# Side-chain replacements in a minibinder against glyoxalase

The target is glyoxalase, with this sequence: MNRTMGFGGQVGTVCQMAYVVKDMDEAIDWWISKLGIGPWFFLPRFGGEGHVFRGAPCTSDVAIAMSFAGSMNIELLQPLDDNPSVYKETIDRVGYGFHHFGLAIDGDEIEAEVERRIARGEVLAHRAPVPTGGSVAYFEGGPGAPGFVELIPATPGMDEGFTRFWEQTRGWDGKDPLRSFL

Our starting minibinder is: SFEDQFKDLLKDIIEKMKEKGKEKATKEELKEIAKEMKIVKEQLIKIFIDVVDESAKEGKGFFEGFVSIEDLKEILENEKKGKELFDLFLKKI

Predicted structure:
Amino acid sequence: MNRTMGFGGQVGTVCQMAYVVKDMDEAIDWWISKLGIGPWFFLPRFGGEGHVFRGAPCTSDVAIAMSFAGSMNIELLQPLDDNPSVYKETIDRVGYGFHHFGLAIDGDEIEAEVERRIARGEVLAHRAPVPTGGSVAYFEGGPGAPGFVELIPATPGMDEGFTRFWEQTRGWDGKDPLRSFL
Amino acid sequence: SFEDQFKDLLKDIIEKMKEKGKEKATKEELKEIAKEMKIVKEQLIKIFIDVVDESAKEGKGFFEGFVSIEDLKEILENEKKGKELFDLFLKKI
Repeated sequence: MNRTMGFGGQVGTVCQMAYVVKDMDEAIDWWISKLGIGPWFFLPRFGGEGHVFRGAPCTSDVAIAMSFAGSMNIELLQPLDDNPSVYKETIDRVGYGFHHFGLAIDGDEIEAEVERRIARGEVLAHRAPVPTGGSVAYFEGGPGAPGFVELIPATPGMDEGFTRFWEQTRGWDGKDPLRSFL
Repeated sequence: SFEDQFKDLLKDIIEKMKEKGKEKATKEELKEIAKEMKIVKEQLIKIFIDVVDESAKEGKGFFEGFVSIEDLKEILENEKKGKELFDLFLKKI
């Protein structure tokens, strides 16, 4: 039986849908006005030390905003540059829009799972440390796939942090639509 | 590069200060400028304000409780000063 985190996401399954966006202001406005999803928790920079893109230090930085559609974490990513990245790869190939599913993996099992996926021929595209603890791994989705698969370590920091965000989305009154991720 | 993003941020601040006819901007005036920006730049300016505050407290010499257009231009034109300020900015992220 897989454990369920405080925001309703289950370890071992998809807990996130993520989108690359051209303009964070417009994207957040769209998600609020069309879907009633908010507030949004903003991280001004995801990049820098420890970010590895296809075996080399990643030079791209993105801004991130998160919210919840029910128990599904919604992540918006706005690239801050045109440097190579998994985000630029999607934008170049098919434009802005859906980028990846996030799959929750136990924090103590994620590195073994990364190794297993590599061993069976999956292509690792990106590694990065995350503010919630541990490191994520982006794998190519393969031919015809809708996007990347991001393995997210289900750490206490993820559980506590995403639950704190999720609680604020419950019965949200529309006020203070932009809040801090940290 | 993210350093280039930081330089663009400083240029945007200069342009906003010019639009408002201000040669110097206090912390509060920088907060007002931030509110006129798109979300990404607004949040980066808020981090920059923290750098301005800490620079003044530590006596680092970049800012004395306000930001001037002349100081920002010098930072943009002087690679050593630009790198030093960027390193302080990066530390806050």

Every structure here, and every gain, loss or tie, is estimated by computation rather than measured.

## Step 1: lysine 38 to arginine

This replacement leaves the binder far less likely to bind, by the model. Its loop residue Lys38 forms a salt bridge with the target's Asp23 and leans against Asp25. Arginine keeps the charge, yet no reliable complex emerges to explain the loss. The parent, our best design so far, remains the starting sequence.

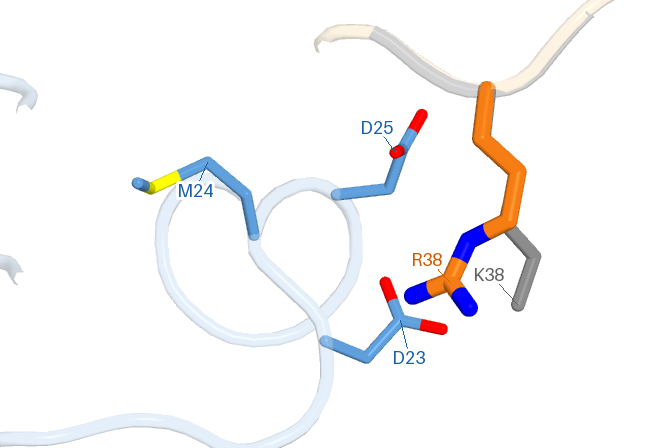
Lysine 38 (gray) to arginine (orange), overlaid on the parent's pose, with target Asp23, Met24 and Asp25 in blue. These views use one predicted model apiece and draw its polar contacts as dashes; the discussion ignores those that don't recur across predictions.

## Step 2: leucine 90 to phenylalanine

Phenylalanine here is computed to be strongly unfavorable, so we keep leucine. Leu90, in the binder's fifth helix, only grazes the target's Arg45, and the variant cannot be placed with confidence. Perhaps the larger ring disturbs the binder's own packing.

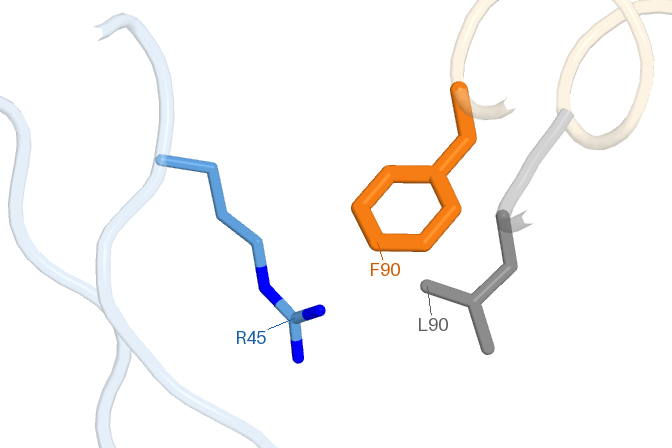
Leucine 90 to phenylalanine, beside target Arg45.

## Step 3: lysine 11 to glutamate

The model rates this charge reversal less likely to bind, and we drop it. Lys11, in the binder's first helix, has no lasting contact with the target, so contacts cannot tell us why the pose becomes uncertain.

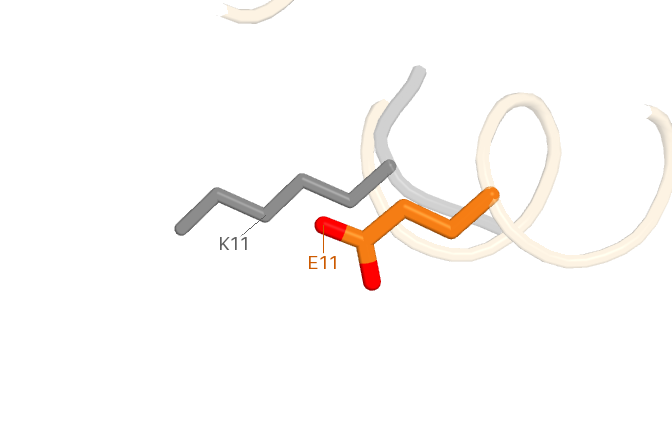
Lysine 11 to glutamate, with no target residue close enough to show.

## Step 4: glutamine 5 to methionine

Methionine is computed to be very unfavorable and is set aside. The binder's Gln5 rests against target Leu80 and hydrogen-bonds to its backbone. Methionine lacks that polar tip, but without a dependable pose the cause stays open.

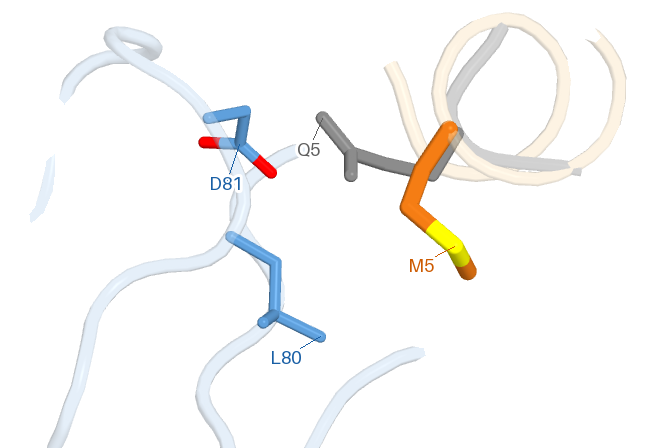
Glutamine 5 to methionine, overlaid on the parent's pose near target Leu80 and Asp81.

## Step 5: lysine 38 to threonine

With threonine, the design is more likely to bind, by the model, and becomes the parent. Position 38 trades its salt bridge to target Asp23 for a hydrogen bond to Asp25, a natural partner for a hydroxyl.

Other contacts shift too. The binder's Ser1 gains a backbone-to-backbone hydrogen bond with target Leu80, while Gln5 loses its bond there. Binder Phe2 reaches target Pro44, and binder Ile39 shifts its packing from target Asp25 and Phe42 to Ile28. The benefit may lie in this broader resettling.

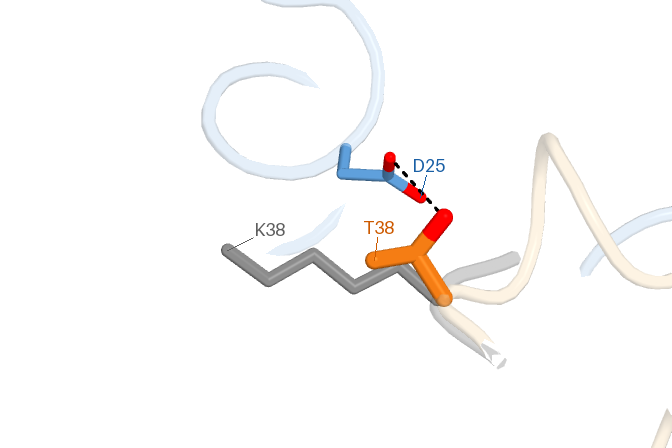
Lysine 38 to threonine at target Asp25, with the old binder overlaid on the new pose.

## Step 6: valine 40 to threonine and lysine 80 to glutamate

Together, these replacements are computed to be favorable, and both go forward. In the binder's third helix, Thr40 keeps valine's contacts with target Met24, Asp25 and Phe42, including a backbone hydrogen bond to Asp25. It adds a second bond to Asp25 and touches Leu178. Binder position 80 makes no stable target contact either way, but this step alone cannot divide the credit.

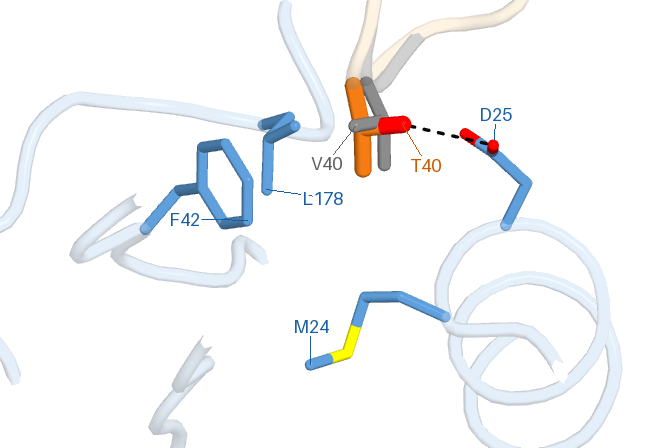
Valine 40 to threonine, among target Met24, Asp25, Phe42 and Leu178.

## Step 7: glycine 82 to alanine

Alanine makes the design less likely to bind, by the model, so glycine stays. Neither residue engages the target from this spot in the binder's fifth helix, and the contacts leave the loss unexplained.

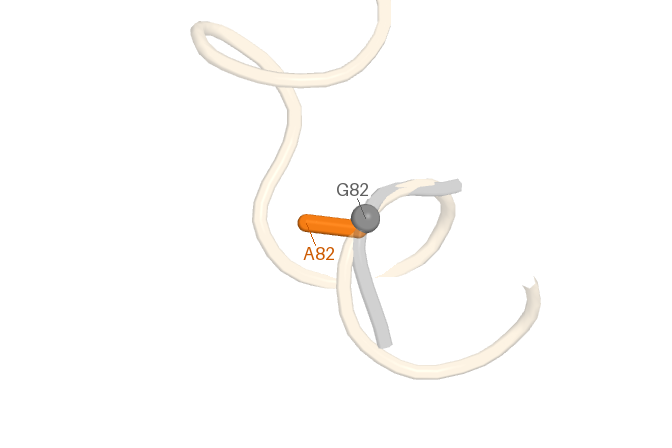
Glycine 82 to alanine, with no target residue in range.

## Step 8: glutamate 80 to proline

Proline is computed to be roughly neutral, and the parent stands. It often disrupts helices, but this binder position, still without steady target contacts, appears to tolerate it.

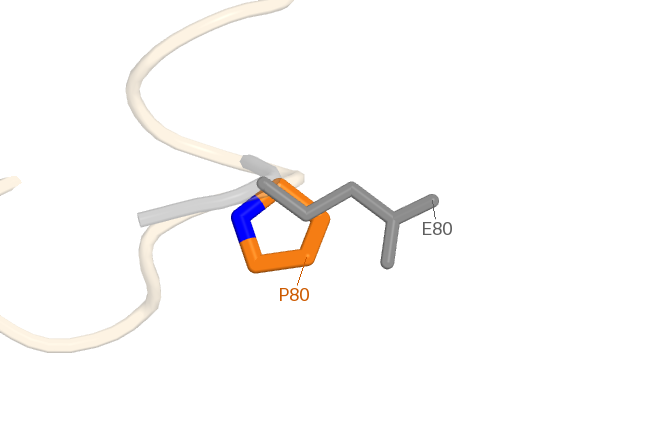
Glutamate 80 to proline, with no target residue near enough to draw.

## Step 9: threonine 40 to valine

Going back to valine is computed to be unfavorable, so we retain threonine. The extra hydrogen bond to target Asp25 disappears, along with the Leu178 contact. Now we have position 40 in isolation: the two side chains are similar in shape, so the hydroxyl probably makes the difference.

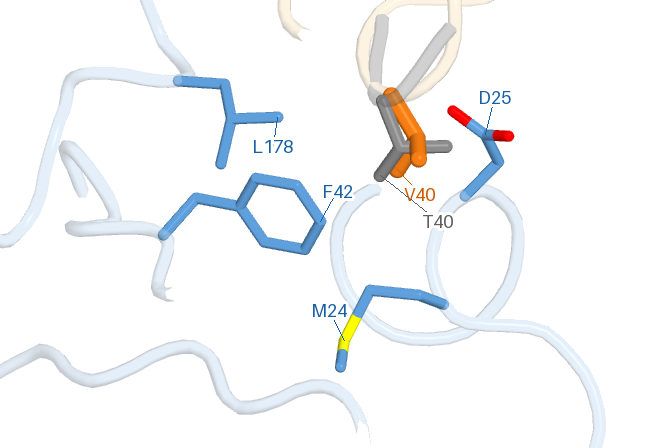
Threonine 40 to valine, beside target Met24, Asp25, Phe42 and Leu178.

## Step 10: leucine 44 to aspartate

By the model, this variant is much less likely to bind, and we discard it. Leu44, in the binder's third helix, sits against the target's Pro44. Aspartate yields no trustworthy pose, plausibly because burying a charge against a nonpolar ring is costly.

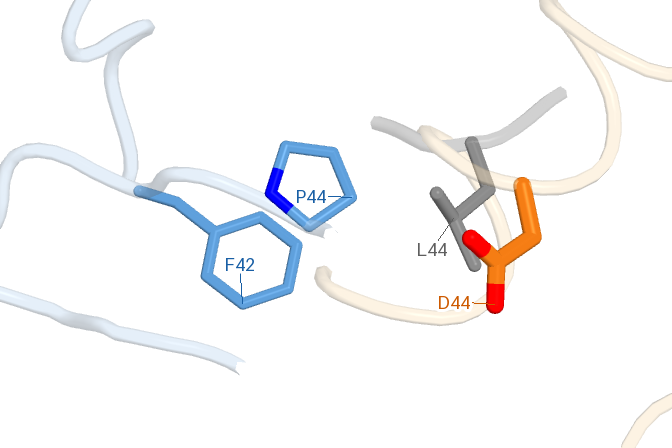
Leucine 44 to aspartate, near target Phe42 and Pro44.

## Step 11: phenylalanine 2 to arginine

Arginine is computed to be highly unfavorable and goes no further. The binder's Phe2 nestles among target Pro44, Arg45, Asp61 and Leu80, with its backbone hydrogen-bonded to Asp61. The variant has no settled pose, suggesting that a flexible, charged chain cannot stand in for the ring.

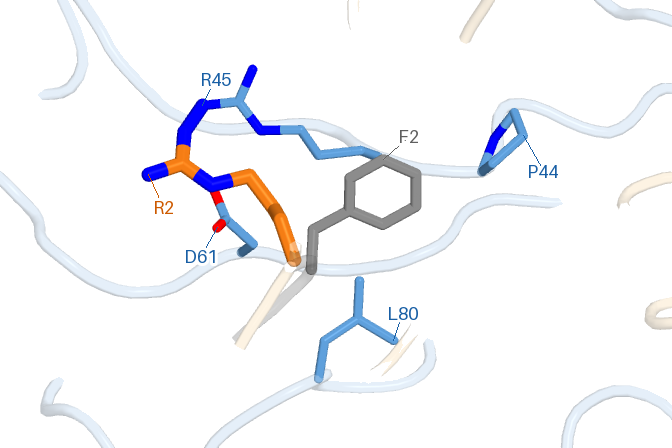
Phenylalanine 2 to arginine, among target Pro44, Arg45, Asp61 and Leu80.

## Step 12: threonine 40 to phenylalanine

The model finds this design far less likely to bind, and Thr40 remains. With no convincing complex, we can only infer why: the ring offers target Asp25 no hydroxyl and may be too bulky beside Met24 and Phe42.

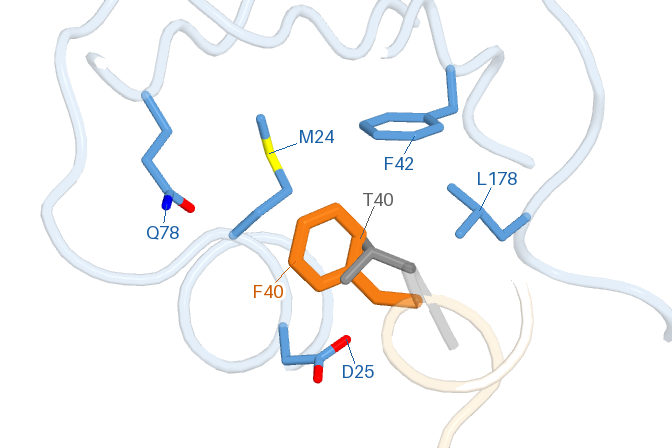
Threonine 40 to phenylalanine, with target Met24, Asp25, Phe42, Gln78 and Leu178.

## Step 13: phenylalanine 2 to valine and isoleucine 47 to tryptophan

This pair is computed to be strongly unfavorable, and neither is kept. The binder's Val2 still touches target Arg45 and Asp61 but loses Pro44, Leu80 and the backbone bond. Its Trp47 lies against target Phe42 and Pro44, where isoleucine merely brushed Pro44. Meanwhile, binder Gln43 loses its hydrogen bond to the backbone of target Leu178. Either replacement, or both, could be responsible.

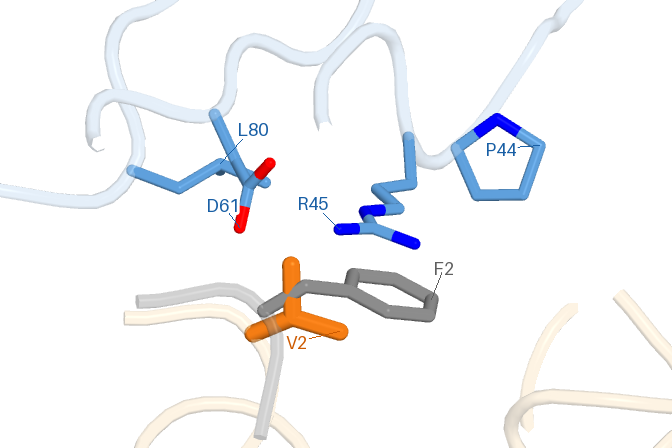
Phenylalanine 2 to valine, with target Pro44, Arg45, Asp61 and Leu80.

## Step 14: glutamine 5 to histidine

Histidine leaves the design about as likely to bind, by the model, so the parent is unchanged. It keeps the contact with target Leu80 and restores the hydrogen bond to that residue's backbone. Apparently, that bond adds little here.

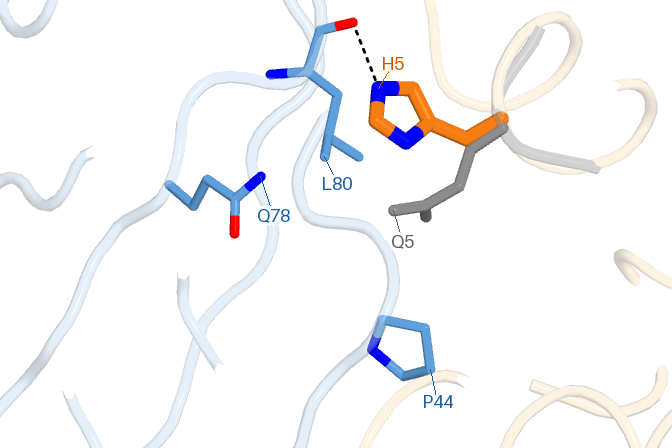
Glutamine 5 to histidine, near target Pro44, Gln78 and Leu80.

## Step 15: glutamine 5 to glutamate

The computed effect is again neutral, and we stay with glutamine. Glutamate rests on target Leu80 just as glutamine does. This binder position seems to accept several polar residues, although methionine was tested in an earlier parent, which limits the comparison.

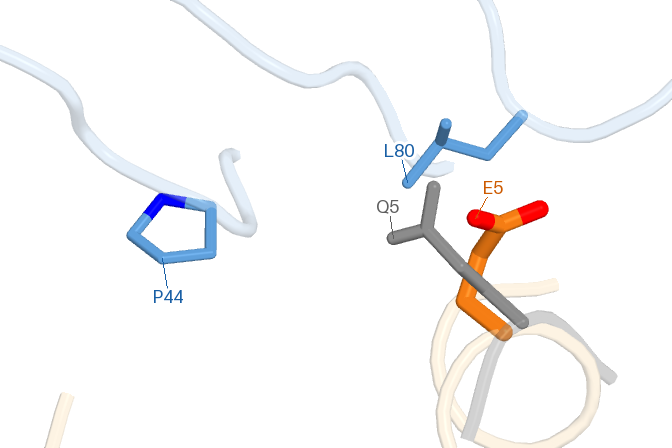
Glutamine 5 to glutamate, beside target Pro44 and Leu80.

## Step 16: isoleucine 39 to arginine

This design is more likely to bind, by the model, and takes over as the parent. The binder's Arg39 preserves the backbone hydrogen bond to target Asp25 and the Leu178 contact, exchanges Ile28 for Pro177, and forms a salt bridge with Asp29. Its long chain can pack while its tip reaches the acid, which probably explains the gain.

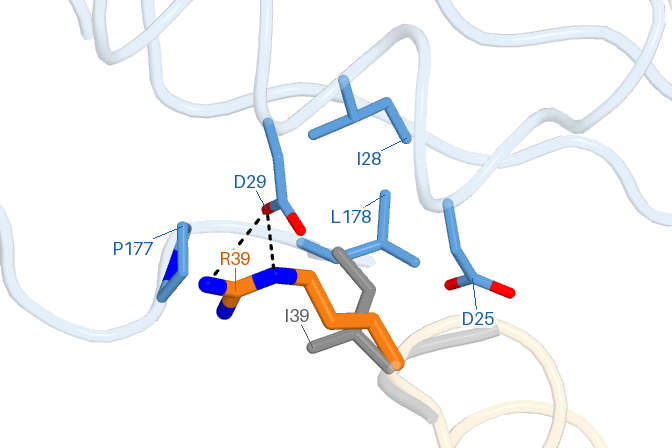
Isoleucine 39 to arginine, with target Asp25, Ile28, Asp29, Pro177 and Leu178.

## Step 17: lysine 18 to glutamate and threonine 38 to arginine

The combination is computed to make little difference and is not adopted. Binder position 18 has no persistent target contact before or after. Arg38 replaces threonine's hydrogen bond with salt bridges to target Asp23 and Asp25. Arginine here was very unfavorable in step 1, so its effect seems to depend on the surrounding sequence.

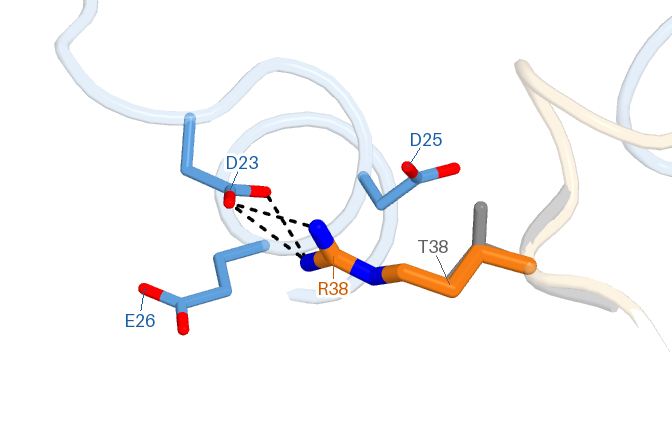
Threonine 38 to arginine, near target Asp23, Asp25 and Glu26.

## Step 18: serine 1 to tryptophan

Tryptophan makes the binder much less likely to bind, by the model, and we keep serine. The backbone hydrogen bond to target Leu80 is lost, and Trp1 only skims Asp61, Leu80 and Asp81. Its bulk may keep the binder's terminus from settling close.

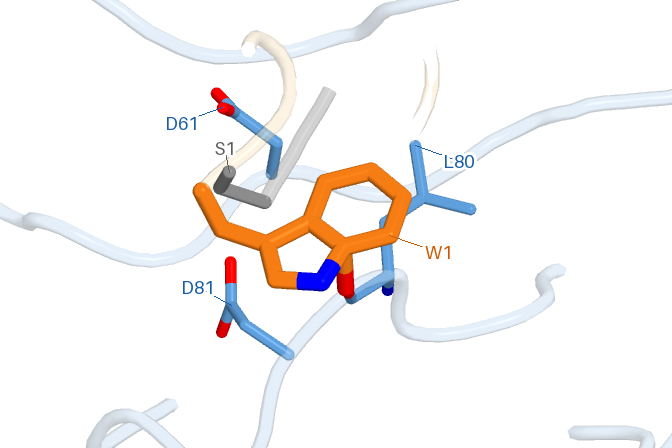
Serine 1 to tryptophan, beside target Asp61, Leu80 and Asp81.

## What this target wants

The best design carries Thr38, Arg39, Thr40 and Glu80. By the model, it is far more likely to bind than the starting design, and its interface is predicted with confidence.

Its sequence is: SFEDQFKDLLKDIIEKMKEKGKEKATKEELKEIAKEMTRTKEQLIKIFIDVVDESAKEGKGFFEGFVSIEDLKEILENEEKGKELFDLFLKKI

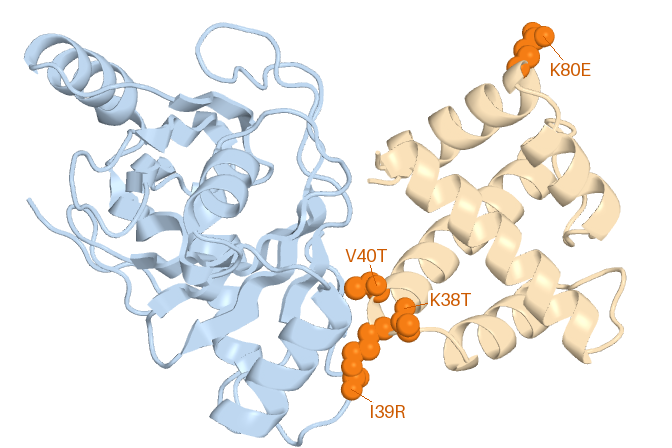
The final complex, with the target pale blue, the binder pale orange and the replaced side chains as orange spheres.

At the target's acidic helix, the predictions favor small hydroxyl side chains at binder positions 38 and 40, both hydrogen-bonding to Asp25, and arginine at 39 to reach Asp29. Beside them, the binder's Gln43 contacts target Phe42 and bonds to the backbone of Leu178.

Around the target's Pro44, Arg45 and Leu80, they favor a small serine at binder position 1, phenylalanine at 2, a polar residue at 5 and leucine at 44 and 90.

They argue against arginine at binder position 2, aspartate at 44 and large rings at 1, 40 or 90. They also favor keeping the binder's Lys11 and Gly82, even though neither steadily touches the target.